# Side-chain swaps in a minibinder against RNA polymerase subunit sigma-24

The target is RNA polymerase subunit sigma-24 from Bacillota, possibly a single domain of it.

Target sequence: MDYKHEQLVDMDVPMAKNGDGEAFGRLIHKNKHSMYRIAKSILKNEYDAEDAIGAAILHAYAKIYSLRKNENFSHWLLKILINECYAIIRKRTKEIYTSEFIAAQGTYEDKHNDDELTNSLNYLEDDQKIVVILFYYEDMSLKDISKTLHVPEGTVKSRLYRAKGKLRDILGNSI

Starting binder: RPPTAADEAEDARDERAISAIARRYVRLLPATDSGDPRIKRQAKLAQQSLLSENEALQRRRARRRQ

The two are predicted to dock like this:
């Protein structure tokens, strides 16, 4: 009989659902780069991104028992994260209305001669940027993106189309 | 059943504690990739402790609301 330690990693979701904190930690570790990419793309500063990630981790730990067997853990986690990011934005917007505020455009993000698509994403509208990330970086279907962002699939598709046009203009100009 | 001012103050303190737990968890994530096995293990144990701390805090909050 072959015994492989790697099969324990395949069991991390059911183990975490049963309260195994080490298994949950491994699931978070596997997704940390995706969580940072998404949170930084939605939120303007690193501290808010860390707050959203932390809130999402604790929320996921409390709720993983309800994760359905056919659900993708990573996509489920990222949905929780996106909701936390939007909650921070809503809170910031309400606070700004009580004080004078000049909205900062994401166009001041570093564009320092990188070939990375990620740098170009800062020139997209916020609703376009998140759709591009979920579709190309996180490999989510249009249907899953629609559910995650609470927008119709047709809207997801049109946002992707418009984002591609803008990125072509930006990256073509850079060449 | 209306909450008292003391209930609201304790809820605010609990929310700050939860936020602190969340930040501490996130700040440990780089250490979970450490090339030093002792640092990696210590970071993972600290993260488990933080999850337990949050769970206990959430149970206390739930009992207060009932």
């Amino acid at each position: 009989m072959d015994y492989k330690h790697e099969q324990l990693v395949d069991m991390d979701v059911p183990m975490a659902k049963n309260g195994d904190g080490e298994a949950f930690g491994r699931l978070i570790h596997k997704n940390k780069h995706s969580m940072y990419r998404i949170a930084k793309s939605i939120l303007k500063n690193e501290y808010d991104a860390e707050d959203a990630i932390g809130a999402a981790i604790l929320h996921a730990y409390a709720k993983i028992y309800s994760l359905r067997k056919n659900e993708n853990f990573s996509h489920w986690l990222l949905k929780i994260l996106i909701n936390e990011c939007y909650a921070i934005i809503r809170k910031r917007t309400k606070e700004i209305y009580t004080s004078e505020f000049i909205a900062a455009q994401g166009t001041y993000e570093d564009k320092h001669n990188d070939d990375e698509l990620t740098n170009s994403l800062n020139y997209l509208e916020d609703d376009q940027k998140i759709v591009v990330i979920l579709f190309y970086y996180e490999d989510m279907s249009l249907k899953d993106i629609s559910k995650t962002l609470h927008v119709p699939e047709g809207t997801v598709k049109s946002r992707l189309y418009r984002a591609k046009g803008k990125l072509r203009d930006i990256l073509g100009n850079s060449i | 059943r209306p909450p008292t001012a003391a209930d609201e103050a304790e809820d605010a303190r609990d929310e700050r504690a939860i936020s602190a737990i969340a930040r501490r968890y996130v700040r440990l994530l780089p250490a979970t990739d450490s090339g030093d096995p002792r640092i990696k293990r210590q970071a993972k144990l600290a993260q488990q402790s933080l999850l337990s701390e949050n769970e206990a805090l959430q149970r206390r909050r739930a009992r207060r609301r009932q």

All structures and effects on binding described here come from computation, not from experimental measurement.

## Ala5 to Pro and Ile21 to Val

The first candidate changes two residues in the binder's first helix: Ala5, which has no persistent contact with the target, and Ile21, which rests against target Leu58. It ranks level with the starting design, which remains the baseline. Pro5 makes no lasting contact either, and the shorter Val21 only grazes Leu58, suggesting that this contact is dispensable.

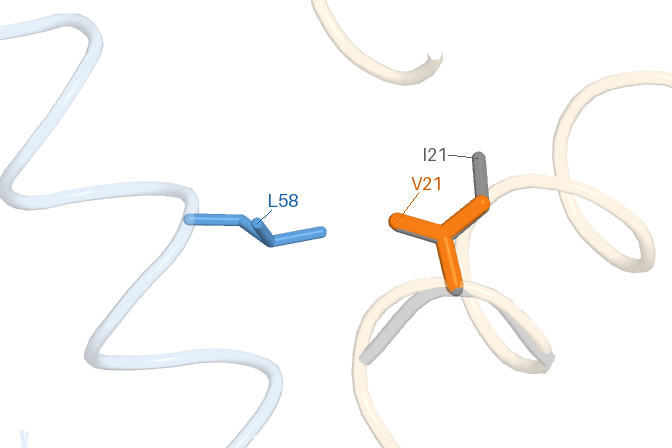
Binder Ile21 to Val beside target Leu58, with the old side chain gray, the new one orange and target residues blue. These views use one predicted model apiece and draw its polar contacts as dashes; some don't hold up in repeat predictions, and the text doesn't count them.

## Pro30 to Met and Asn54 to Tyr

Binder Pro30, in the first helix, holds no steady contact, while Asn54, in the second, lies against target Leu58. With both swapped, predicted affinity increases, and this candidate becomes the baseline. Tyr54 spans target Leu58 and Tyr61, Met30 brushes target Lys32, and binder Glu55 gains a hydrogen bond to Tyr61. An aromatic ring plausibly covers this nonpolar patch better than a small amide, although either swap could be responsible.

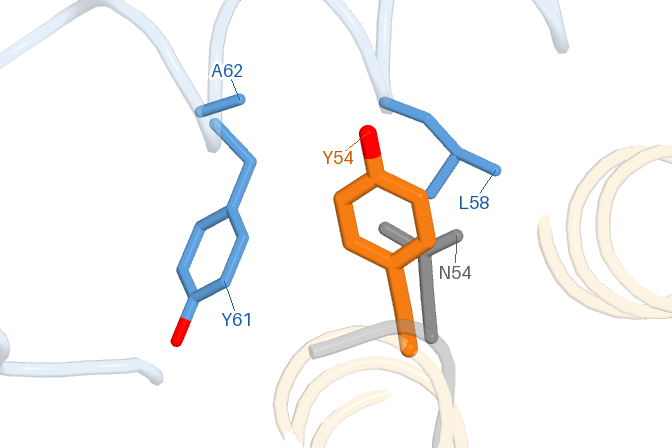
Binder Asn54 to Tyr, with target Leu58, Tyr61 and Ala62.

## Ala22 to Gly

The methyl group of binder Ala22 sits against target Gly54 and Leu58. Removing it is predicted to boost binding, and Gly22 enters the baseline. Glycine hardly touches either residue, and binder Leu51 loses target Phe24, but binder Ser19 now hydrogen-bonds to target Asp51 and binder Arg23 to target Tyr47. Glycine usually costs helix stability, yet here it may let the first helix settle more favorably against the target.

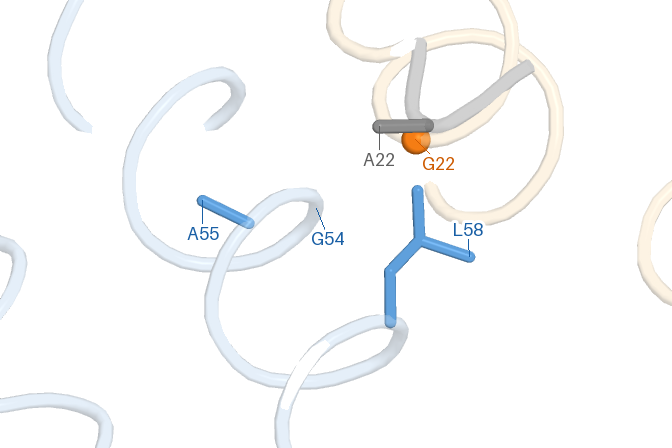
Binder Ala22 to Gly, with target Gly54, Ala55 and Leu58.

## Ile21 to Ala and Gln47 to Leu

Binder Ile21 still contacts target Leu58, whereas Gln47, in the second helix, has no regular partner. The double swap ranks higher, and both changes are carried forward.

Ala21 gives up the contact, and Leu47 lightly touches target Gly21, Gly25 and Ile57. Elsewhere, binder Tyr25 reaches target Ile28, and binder Arg23 and Arg27 lean on target Glu50. Binder Ser19 loses its hydrogen bond to target Asp51, and binder Gln48 its bond to the target Gly21 backbone. The gain may reflect a reseating of the helices, which cannot be assigned to either swap alone.

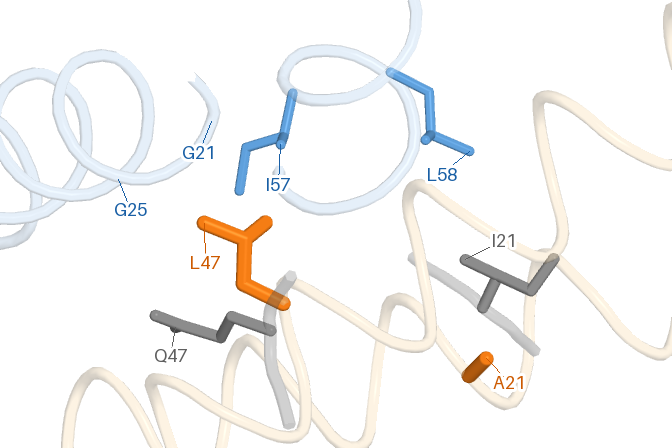
Binder Gln47 to Leu and Ile21 to Ala, with target Gly21, Gly25, Ile57 and Leu58.

## Tyr54 to Phe

Binder Tyr54 now covers target Leu58, Tyr61 and Ala62. Deleting its hydroxyl is predicted to be harmless but brings no advantage, so tyrosine stays. Phe54 meets the same residues, implying that the ring does the work at this position.

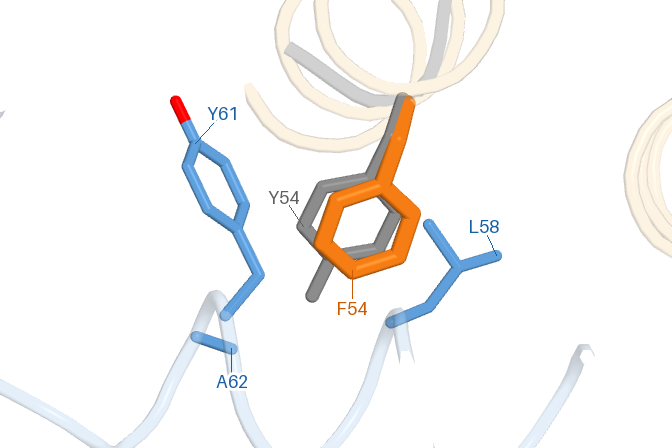
Binder Tyr54 to Phe, with target Leu58, Tyr61 and Ala62.

## Ser19 to His and Thr32 to Ser

In the binder's first helix, Ser19 skims target Asp51, and Thr32 hydrogen-bonds to target His29 and Lys32. Predicted affinity is essentially unchanged by the pair, and the baseline stands. His19 lies against Asp51 and hydrogen-bonds to it, while Ser32 keeps only the bond to Lys32. Gain and loss may cancel, or both of these polar contacts may matter little.

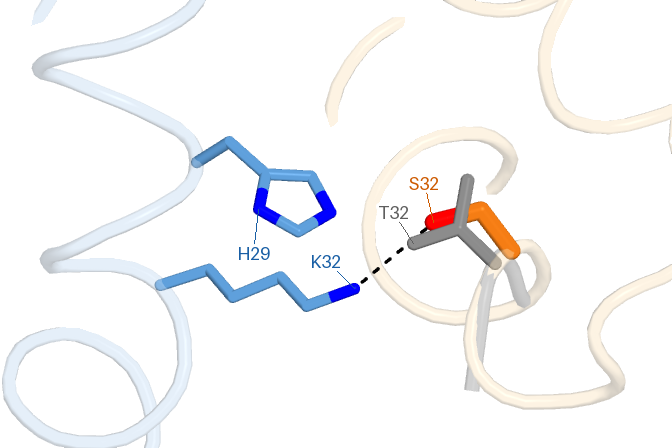
Binder Thr32 to Ser, with target His29 and Lys32.

## Leu50 to Met and Leu51 to Phe

These neighbors in the binder's second helix touch target Leu58 and Tyr61, respectively. The candidate ranks alongside the baseline and is not adopted. Phe51 spreads across target Phe24, Ile57, Leu58 and Tyr61, while Met50 leaves Leu58 and just reaches Ile57. The patch apparently accepts different hydrophobic shapes, and the larger ring may simply take over surface that Leu50 covered.

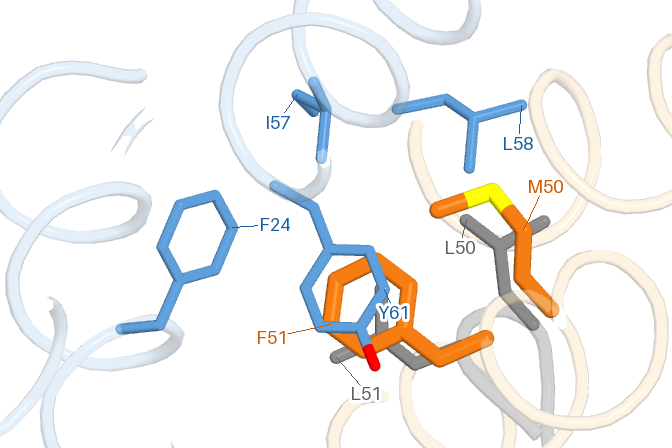
Binder Leu51 to Phe and Leu50 to Met, with target Phe24, Ile57, Leu58 and Tyr61.

## Leu47 to Tyr and Glu55 to Leu

Binder Leu47 is in slight contact with target Gly21, Gly25 and Ile57, and Glu55 both touches and hydrogen-bonds to target Tyr61. Together the swaps are predicted to be neutral, and neither is kept.

Tyr47 of the binder lies over target Gly21, Phe24 and Gly25 and hydrogen-bonds to the backbone of both glycines, whose lack of side chains leaves room for a ring. Leu55 still touches Tyr61 but cannot form the hydrogen bond. Binder Tyr25 also loses target Ile28, and binder Tyr54 loses target Ala62, which may offset the new contacts.

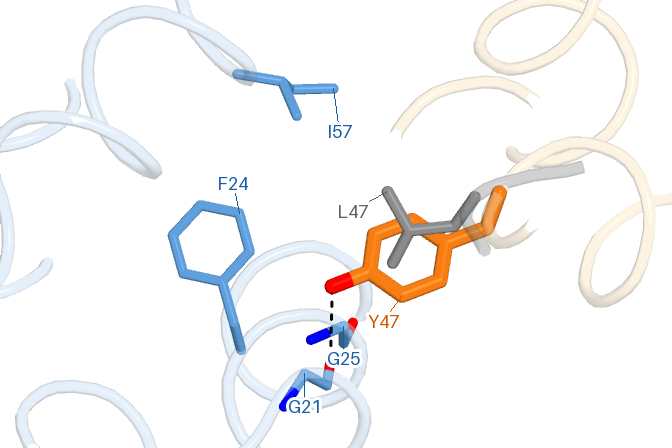
Binder Leu47 to Tyr, with target Gly21, Phe24, Gly25 and Ile57.

## Arg23 to Lys and Glu55 to Arg

Binder Arg23 lies along target Tyr47, Glu50 and Asp51, with a hydrogen bond to the tyrosine and a salt bridge to the aspartate. Binder Glu55 is bonded to target Tyr61. Swapping both leaves the ranking about the same, and the baseline is retained. Lys23 loses Tyr47 but preserves the salt bridge, and Arg55 still hydrogen-bonds to Tyr61. Since that partner is uncharged, the sign of the charge at position 55 probably matters little.

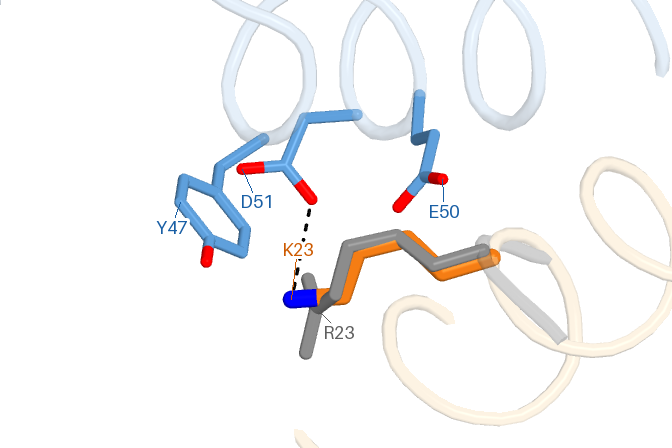
Binder Arg23 to Lys, with target Tyr47, Glu50 and Asp51.

## Tyr25 to Arg and Leu50 to Met

Binder Tyr25, in the first helix, nestles against target Ile28 and Ile57, and Leu50 against target Leu58. This pair is predicted to destabilize the complex severely and is discarded.

Arg25 finds no stable partner, and binder Tyr54 loses target Tyr61, while Met50 maintains the Leu58 contact. Because methionine was tolerated earlier, albeit beside Phe51, the likelier cause is Arg25. A flexible, charged side chain is a poor substitute for a ring next to two isoleucines.

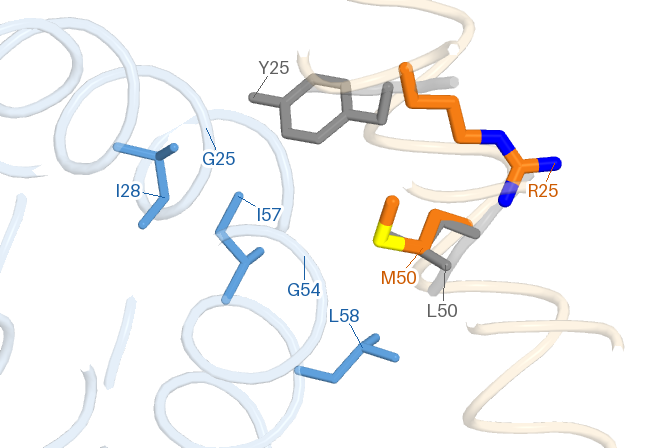
Binder Leu50 to Met and Tyr25 to Arg, with target Gly25, Ile28, Gly54, Ile57 and Leu58.

## Arg23 to Thr and Gln48 to His

Binder Arg23 engages target Tyr47, Glu50 and Asp51, while Gln48, in the second helix, has only a glancing contact with target Glu22. Predicted affinity holds roughly steady, so the baseline does not change. Thr23 touches only Glu50, His48 has no consistent contact, and binder Ser19 regains its hydrogen bond to Asp51. Even the salt bridge at position 23 thus seems expendable, perhaps because Ser19 compensates or because water competes for such charges.

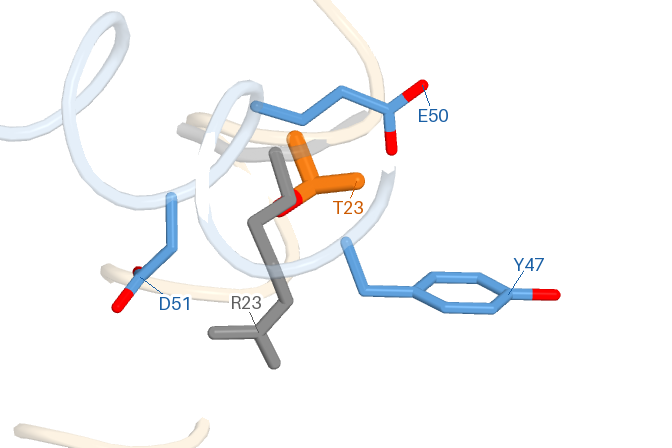
Binder Arg23 to Thr, with target Tyr47, Glu50 and Asp51.

## Leu29 to Phe and Leu47 to Ile

Binder Leu29, in the first helix, fits against target His29 and Lys32 and hydrogen-bonds to the latter through its backbone. Leu47 loosely meets target Gly21, Gly25 and Ile57. The candidate ranks far lower and is dropped. No reliable bound arrangement is predicted, so contacts cannot explain the result. The bulk of Phe29 or the branching of Ile47 near the backbone could each disturb the fit.

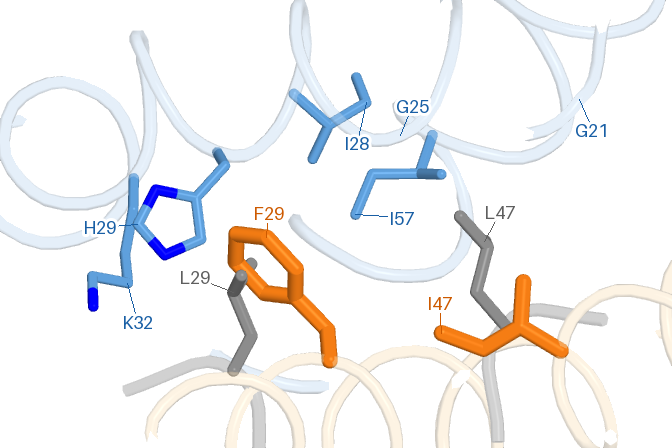
Binder Leu29 to Phe and Leu47 to Ile, with target Gly21, Gly25, Ile28, His29, Lys32 and Ile57.

## Gly22 to Ser and Leu29 to Phe

Binder Gly22 makes marginal contact with target Gly54, and Leu29 adjoins target His29 and Lys32. These swaps are predicted to diminish binding and are not carried forward.

Ser22 presses against Gly54, and Phe29 adds contacts with target Ile28 and Met35. However, binder Tyr25 loses Ile28, and binder Thr32 its hydrogen bond to His29, as though the added bulk displaces them. Phe29 appears in two lower-ranking candidates, but never alone, and the earlier preference for glycine over alanine makes Ser22 suspect too.

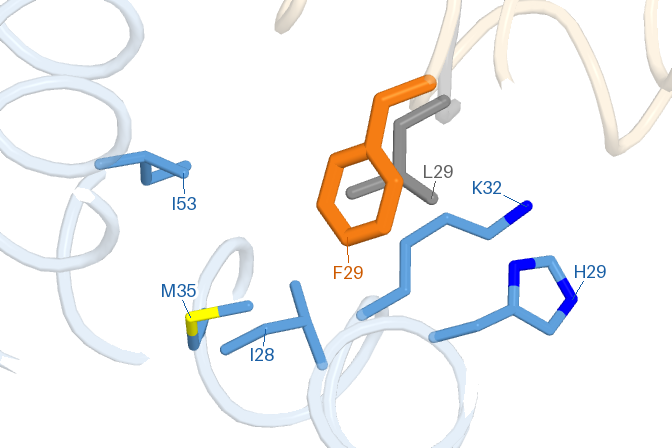
Binder Leu29 to Phe, with target Ile28, His29, Lys32, Met35 and Ile53.

## Ala17 to Glu and Glu55 to Leu

Binder Ala17, in the first helix, has no sustained contact, and Glu55 hydrogen-bonds to target Tyr61. The predicted effect of swapping them is negligible, leaving the baseline in place. Glu17 likewise finds no partner, and Leu55 rests on Tyr61, again suggesting that the hydrogen bond is optional.

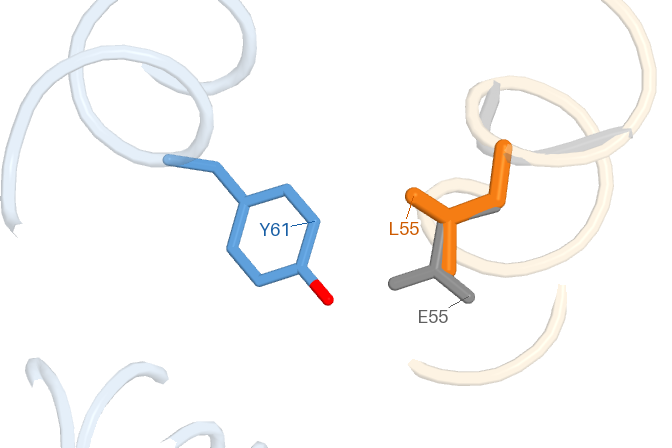
Binder Glu55 to Leu, with target Tyr61.

## Met30 to Gln and Leu50 to Val

Binder Met30 now lies against target Lys32 and Tyr36, and Leu50 against target Leu58. Predicted affinity decreases with these swaps, so both original residues stay.

Gln30 trades its nonpolar contacts for a hydrogen bond to Tyr36, and the shorter Val50 no longer reaches the target consistently. Binder Tyr25 slips off target Ile28, and both Arg23 and Arg27 of the binder stop leaning on target Glu50. New contacts elsewhere, including hydrogen bonds from binder Asp33 and Gln48, evidently do not make up the difference. Lost hydrophobic coverage at either swapped position is a plausible cause.

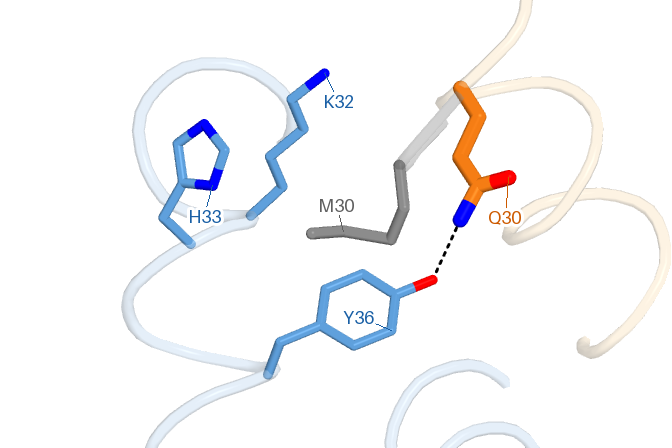
Binder Met30 to Gln, with target Lys32, His33 and Tyr36.

## Asp33 to Glu and Glu55 to Asp

Binder Asp33 forms a salt bridge with target Lys32 and a hydrogen bond with target His33, while Glu55 pairs with target Tyr61. Exchanging the two acids leaves the candidate ranked with the baseline, which is kept. Both new side chains reproduce the old contacts, although binder Leu29 loses its backbone bond to Lys32. These sites appear to tolerate a small change in reach.

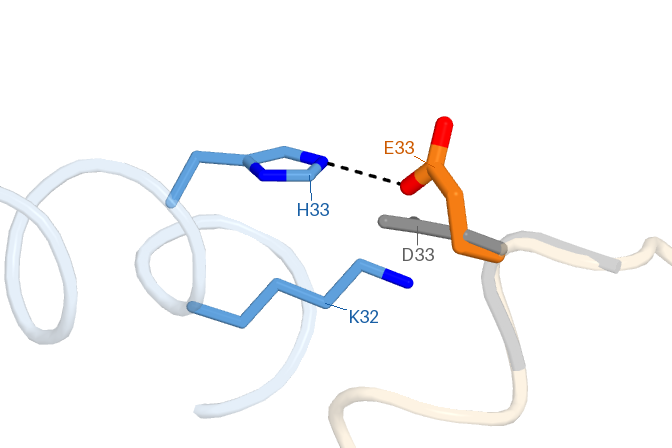
Binder Asp33 to Glu, with target Lys32 and His33.

## What the target favors

The best design carries Ile21 to Ala, Ala22 to Gly, Pro30 to Met, Gln47 to Leu and Asn54 to Tyr. It ranks far higher than the starting binder, and its interface is predicted with confidence.

Final binder: RPPTAADEAEDARDERAISAAGRRYVRLLMATDSGDPRIKRQAKLALQSLLSEYEALQRRRARRRQ

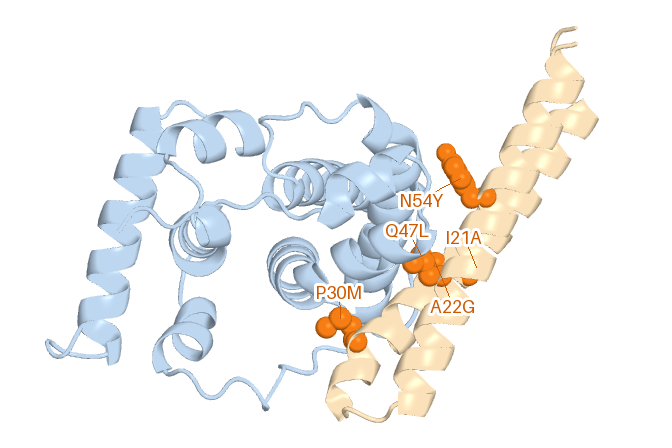
The whole final complex, with the target pale blue, the binder pale orange and side chains that differ from the start shown as orange spheres.

The predictions favor nonpolar coverage by both binder helices. In the first, this means Tyr25 against target Ile28 and Ile57, Val26 against target Glu50 and Ile53, and Leu29 and Met30 around target Lys32. In the second, it means hydrophobic residues at 50 and 51 and an aromatic ring at 54, covering target Leu58, Tyr61 and Ala62. Glycine is favored at binder position 22, opposite target Gly54, the clearest single-swap gain.

Polar contacts appear more forgiving. Binder Arg23 and Arg27 complement target Asp51 and Glu50, and either acid at binder position 33 pairs with target Lys32, but positions 23 and 55 accept quite different side chains. On the evidence of paired swaps, the predictions chiefly disfavor arginine in place of Tyr25, and also caution against added bulk at 22 and 29, isoleucine at 47, and a polar residue at 30 combined with a shorter one at 50.